The starting design is a 69-residue helical minibinder that lays its second helix across a HalOD1 output domain-containing protein from Halobacteria, with its first and third helices adding contacts. Every structure and binding change described here is computed from modelled interfaces, not measured.

Target sequence, possibly one domain of the protein: MTAAHCPPSDRKMVIELCEALDEHNVDLDSTPLHQYVDPEALERVVNSVDDDFEITFRVEAISVTVTPKGVQTQRRE

Starting binder: SLEYLYELSEHQLRMAFKYIRVLYRADGVEGERYREWVSAFLRAVREKGKERLYREFERWLEAVRRANQ

A model of the two together, with the target as the first chain:
Amino acid sequence: MTAAHCPPSDRKMVIELCEALDEHNVDLDSTPLHQYVDPEALERVVNSVDDDFEITFRVEAISVTVTPKGVQTQRRE
Amino acid sequence: SLEYLYELSEHQLRMAFKYIRVLYRADGVEGERYREWVSAFLRAVREKGKERLYREFERWLEAVRRANQ
């Protein structure tokens, strides 16, 4: 059995995540994002949930919340 | 839908390319799961008339491929 017809992930949410982290001066070239979240797994959840959801995690001092509407970030001490 | 790529500002295109660099560090651009999206992204950059940005991104990708064999 093959998934002969899987449309490519649009990756809009991951780009929003990267933009939000960059606004808080997280250097994505030196920060091992995979140690905090698997971006592909996050995309799969976002693309598969047909309801409201909220995923929260931290990247360094930044608290990240992902919902169907987008990515929200807040610096924590 | 990939239409949003044509709405991105130059700053957002650079952020998207940073994400591509993260993918390269993890797996390179080789897997089927990334290839189509990366190609569509580069096509959008070029079709938006961002030739200098497009060449900057291509140069980086070529350098990474050379370093990875």
């Amino acid at each position: 059995m093959t998934a002969a017809h899987c449309p490519p992930s649009d990756r809009k949410m991951v780009i929003e995540l990267c933009e939000a982290l960059d606004e808080h001066n997280v250097d994505l070239d030196s920060t091992p994002l995979h140690q905090y979240v698997d971006p592909e797994a996050l995309e799969r959840v976002v693309n598969s949930v047909d309801d409201d959801f909220e995923i929260t995690f931290r990247v360094e001092a930044i608290s990240v919340t992902v919902t169907p509407k987008g990515v929200q970030t807040q610096r924590r001490e | 839908s990939l239409e949003y790529l044509y709405e991105l500002s130059e700053h957002q295109l650079r952020m998207a390319f940073k994400y591509i660099r993260v993918l390269y560090r993890a797996d390179g651009v080789e897997g089927e799961r990334y290839r189509e999206w990366v190609s569509a992204f580069l096509r959008a950059v070029r079709e938006k008339g961002k030739e200098r940005l497009y060449r900057e991104f291509e140069r980086w990708l070529e350098a990474v491929r050379r370093a990875n064999q």

The binder's Tyr19 rests among the target's Arg11, Val14, Cys18 and Pro39, while its Tyr4, Ala16 and Trp37 cover target Ile15. Around this largely hydrophobic patch, binder Lys18, Arg21 and Arg33 form salt bridges with target Asp22, Asp29 and Glu40, respectively. Each candidate is made from the current lead, initially this design.

Relative to the starting design, phenylalanine in place of Gln12 greatly weakens the predicted association. This helix 2 glutamine only brushes target Ile15 and Glu19, yet the candidate cannot be placed reliably. A rigid ring may fit poorly beside the acidic Glu19.

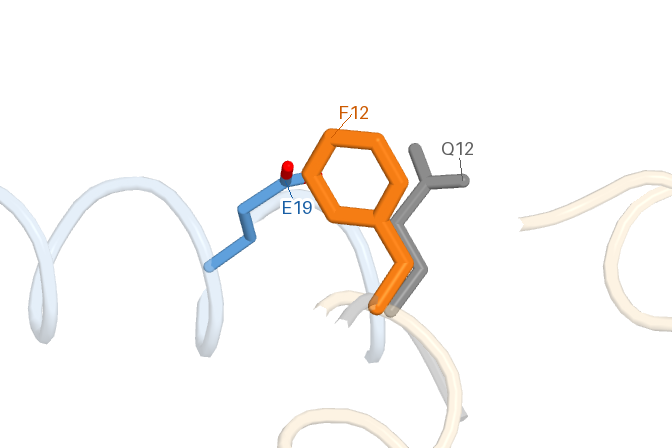
Phenylalanine in place of Gln12, superimposed near target Glu19, with the old side chain gray, the new one orange and the target blue. Dashes in these pictures mark polar contacts in a single prediction; a bond that most other predictions lack is treated as absent in the text.

The candidate with tyrosine in place of Lys18 and glutamine in place of Tyr19 shows a large loss in predicted affinity. It gives up both the charge that pairs with target Asp22 and the ring covering the hydrophobic patch, and no dependable binding arrangement emerges. Either mutation could be responsible.

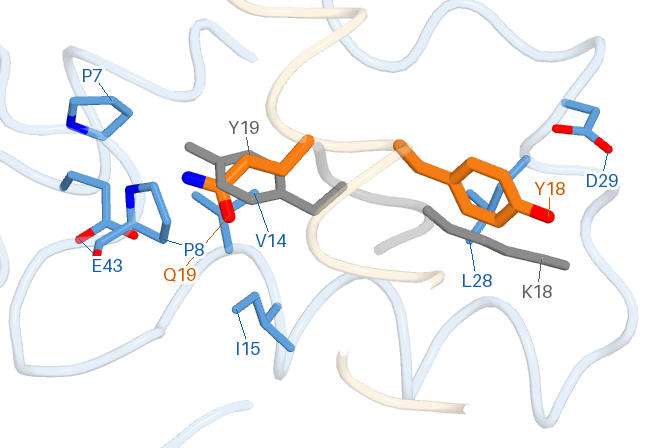
Tyrosine in place of Lys18 and glutamine in place of Tyr19, with target Val14, Ile15, Leu28 and Asp29.

With methionine in place of Ser1 and arginine in place of Tyr34, computed affinity falls sharply. The terminal serine hardly reaches target Asp10, whereas Tyr34, in helix 3, lies against target Arg11 and hydrogen-bonds to Glu40. The candidate's placement is uncertain. Repulsion between the new arginine and Arg11 is plausible, though the mutations are not tested separately.

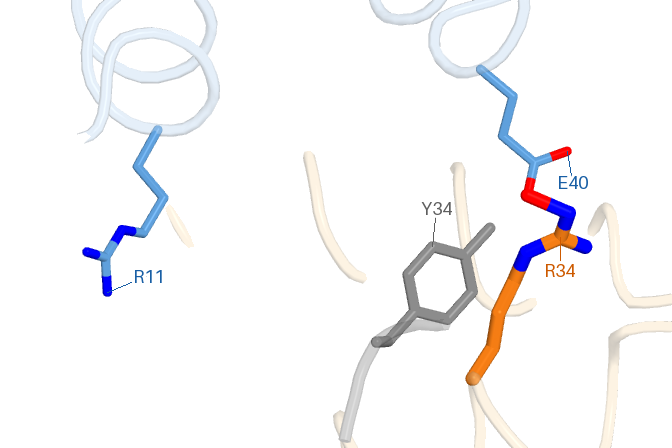
Arginine in place of Tyr34, with target Arg11 and Glu40.

Compared with the starting design, tryptophan in place of Tyr4 and isoleucine in place of Val22 greatly strengthen the modelled association. In helix 1, the tyrosine contacts target Asp10, Lys12 and Ile15; the broader tryptophan covers Arg11, Lys12 and Ile15 and hydrogen-bonds to the Arg11 backbone. In helix 2, valine only grazes target Leu28 and His34, while isoleucine, one carbon larger, settles against Leu28 and Leu33. Binder Gln12 also gains contact with target Ile15 as binder Ala16 loses it. Either mutation may help by burying more nonpolar surface, and both are carried forward.

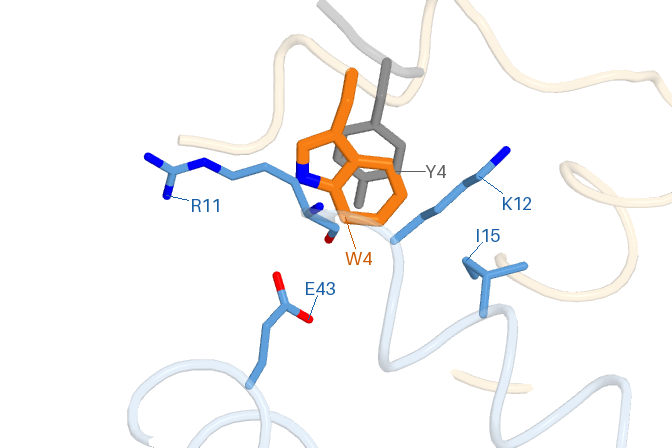
Tryptophan in place of Tyr4, superimposed near target Arg11, Lys12 and Ile15.

Tyrosine in place of Asp27 brings a gain in predicted affinity. The helix 2 aspartate has no lasting contact, but tyrosine leans on target Glu40 and hydrogen-bonds to its backbone and to Asp38. Removing a negative charge near these acids may also help. Meanwhile, binder Tyr19 switches its hydrogen bonding from target His34 and Glu40 to Glu43, and binder Arg25 gains a salt bridge to target Asp29. This candidate becomes the current lead.

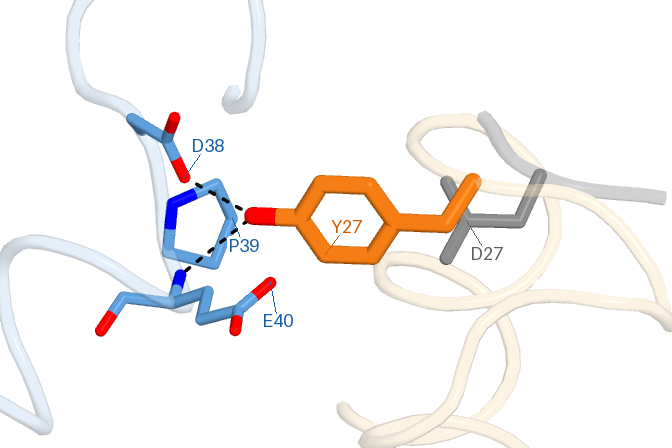
Tyrosine in place of Asp27, with target Asp38, Pro39 and Glu40.

With asparagine in place of Tyr27 and glutamate in place of Arg33, expected affinity falls. Asparagine keeps none of the tyrosine's contacts. In helix 3, glutamate still touches target Glu40 but loses the salt bridge that Arg33 now makes with target Glu43. The recently gained bonds of binder Tyr19 and Arg25 also disappear, so the cost may be spread across several sites. Neither mutation is kept.

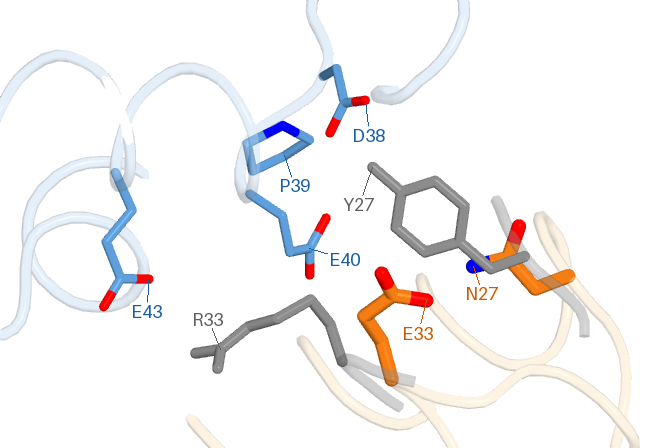
Asparagine in place of Tyr27 and glutamate in place of Arg33, with target Asp38, Glu40 and Glu43.

Relative to the current lead, tryptophan in place of Lys18 greatly weakens the predicted association. The lysine lies against target Leu28, whereas tryptophan meets Pro7 and Ile15 with the binder sitting differently. The original arrangement may have no room for so large a ring, and the lysine stays.

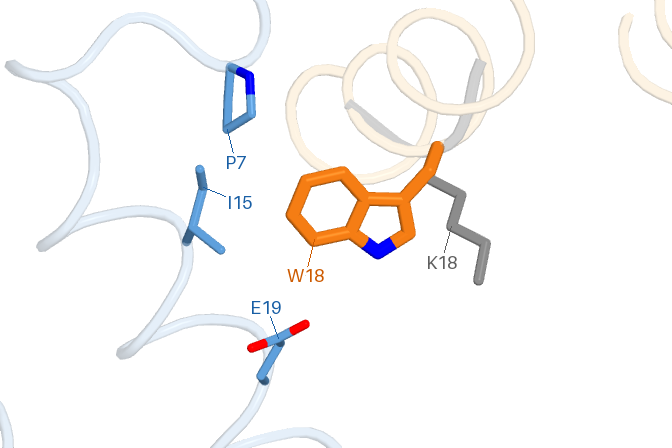
Tryptophan in place of Lys18, superimposed near target Pro7, Ile15 and Glu19.

The candidate with arginine in place of His11 and glycine in place of Ala26 shows a loss in computed affinity. Histidine just reaches target Glu19, and arginine finds no stable partner. Glycine gives up most of alanine's contact with target His34 and may also loosen helix 2, although its share of the loss is unknown.

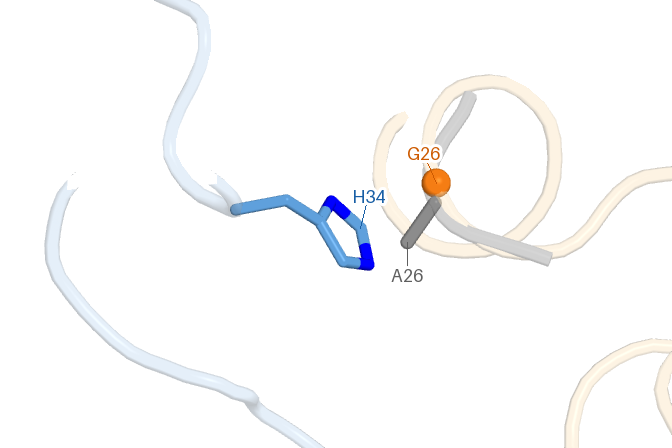
Glycine in place of Ala26, with target His34.

With valine in place of Tyr19, predicted affinity falls steeply. Valine still touches target Val14 and Cys18, but it neither reaches Pro39 nor hydrogen-bonds to Glu43. Hydrophobicity alone seems insufficient at a site where tyrosine spans a nonpolar patch and delivers a hydroxyl to its polar edge.

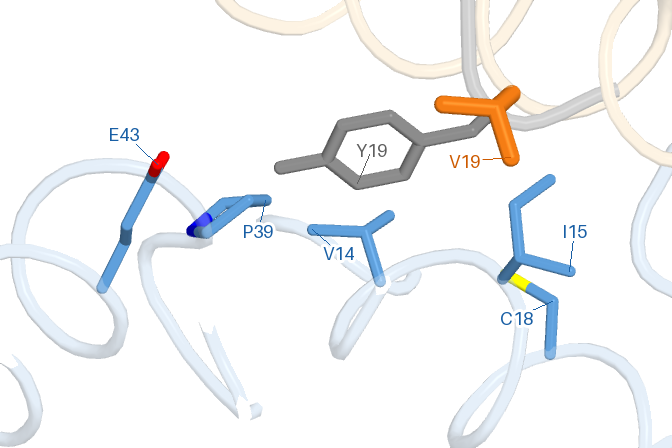
Valine in place of Tyr19, with target Val14, Cys18, Pro39 and Glu43.

Against the current lead, tyrosine in place of Glu7 weakens the modelled association. The helix 1 glutamate only skims target Lys12, and tyrosine makes no persistent contact. These contacts explain little, though a longer-range attraction to the lysine may be lost.

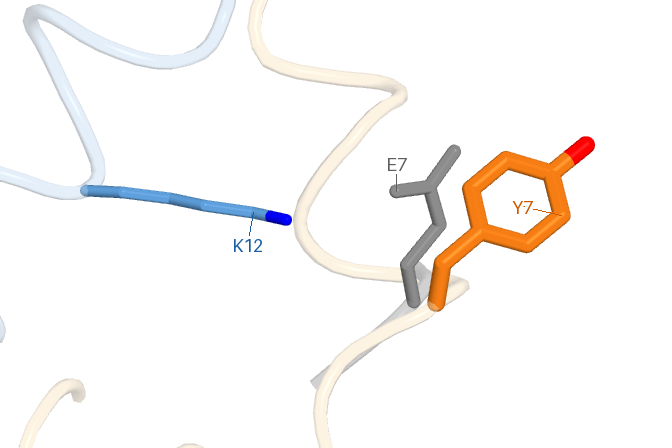
Tyrosine in place of Glu7, with target Lys12.

Aspartate in place of Ser1, together with valine in place of Arg25, gives a loss in predicted affinity. Position 1 has no regular partner either way. Arg25, in helix 2, hydrogen-bonds to the backbone of target Leu28 and pairs with Asp29, which valine scarcely reaches. Binder Tyr19 also loses its hold on target Glu43. The missing arginine is the likelier cause, but it is not isolated.

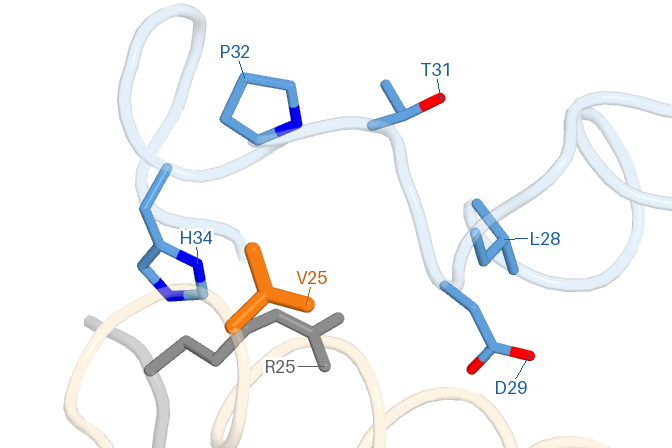
Valine in place of Arg25, with target Leu28, Asp29 and Thr31.

With tyrosine in place of Trp4 and arginine in place of Tyr19, computed affinity drops sharply. The current lead uses these rings to cover target Ile15 and the neighbouring Val14 and Cys18, and the candidate has no trustworthy docked position. Since the starting design docks with Tyr4, suspicion falls mainly on the charge brought into the hydrophobic patch.

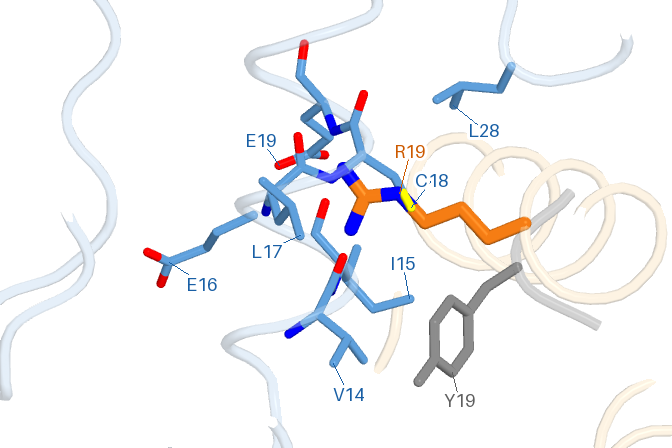
Arginine in place of Tyr19, superimposed near target Val14, Ile15 and Cys18.

Relative to the current lead, arginine in place of Tyr19 and phenylalanine in place of Tyr27 greatly weaken the expected association. Again the binder cannot be placed with confidence. Phenylalanine lacks the hydroxyl that bonds to target Asp38 and Glu40, but its effect cannot be separated from that of losing Tyr19.

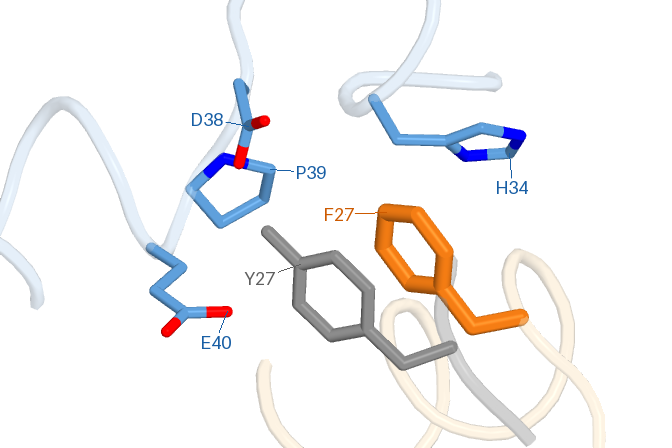
Phenylalanine in place of Tyr27, superimposed near target His34, Asp38 and Glu40.

Glutamine in place of Leu8 produces a large loss in modelled affinity. The leucine, in the loop between the first two helices, rests on target Lys12, and with glutamine no convincing complex forms. That contact hardly explains so large an effect; leucine may also support the binder's own fold.

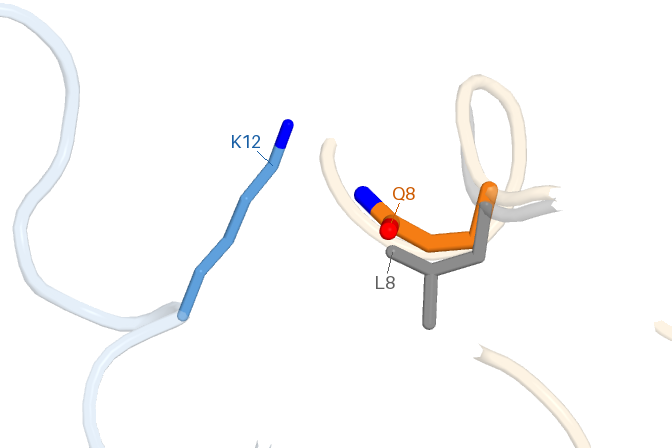
Glutamine in place of Leu8, superimposed near target Lys12.

With aspartate in place of Ala26, predicted affinity falls steeply. Aspartate keeps alanine's contact with target His34 and even adds a hydrogen bond, but the binder shifts and its Tyr19 loses target Glu43. A new bond apparently cannot pay for disturbing the surrounding interface.

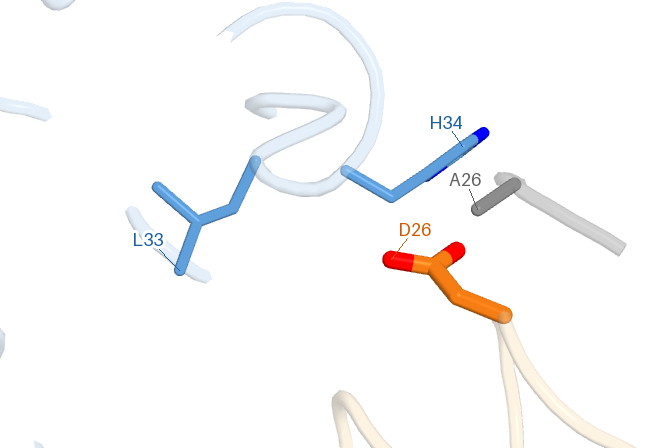
Aspartate in place of Ala26, with target Leu33 and His34.

Compared with the current lead, isoleucine in place of Arg33 leaves the computed association about the same. Isoleucine preserves the contact with target Glu40 but drops the salt bridge to Glu43, suggesting that this ion pair contributes little. The mutation is not carried forward.

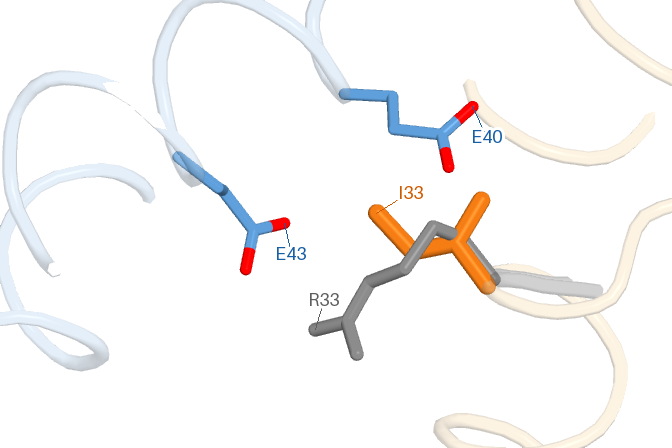
Isoleucine in place of Arg33, with target Glu40 and Glu43.

The best design overall has tryptophan in place of Tyr4, isoleucine in place of Val22 and tyrosine in place of Asp27. Its interface is modelled with confidence, and it is predicted to bind far better than the starting design.

Final binder: SLEWLYELSEHQLRMAFKYIRILYRAYGVEGERYREWVSAFLRAVREKGKERLYREFERWLEAVRRANQ

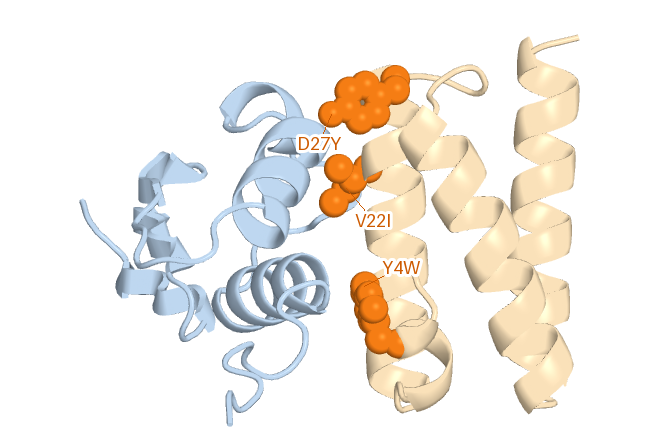
The whole final complex, with the target pale blue, the binder pale orange and side chains that differ from the start as orange spheres.

For this target, the predictions favor hydrophobic packing edged with well-placed hydrogen bonds. On the binder, that means tyrosine at 19, reaching across target Val14, Cys18 and Pro39 to Glu43, and tyrosine at 27, engaging target Asp38 and Glu40. Binder Trp4 and Ile22 are favored as a pair, covering target Ile15 and Leu28, respectively. The predictions also favor keeping leucine at 8, a small alanine at 26 and probably arginine at 25 opposite target Asp29, while position 33 tolerates losing its charge. They disfavor a short or charged side chain at 19, bulky rings at 7, 12 or 18, a polar replacement at 8, and an acid at 26.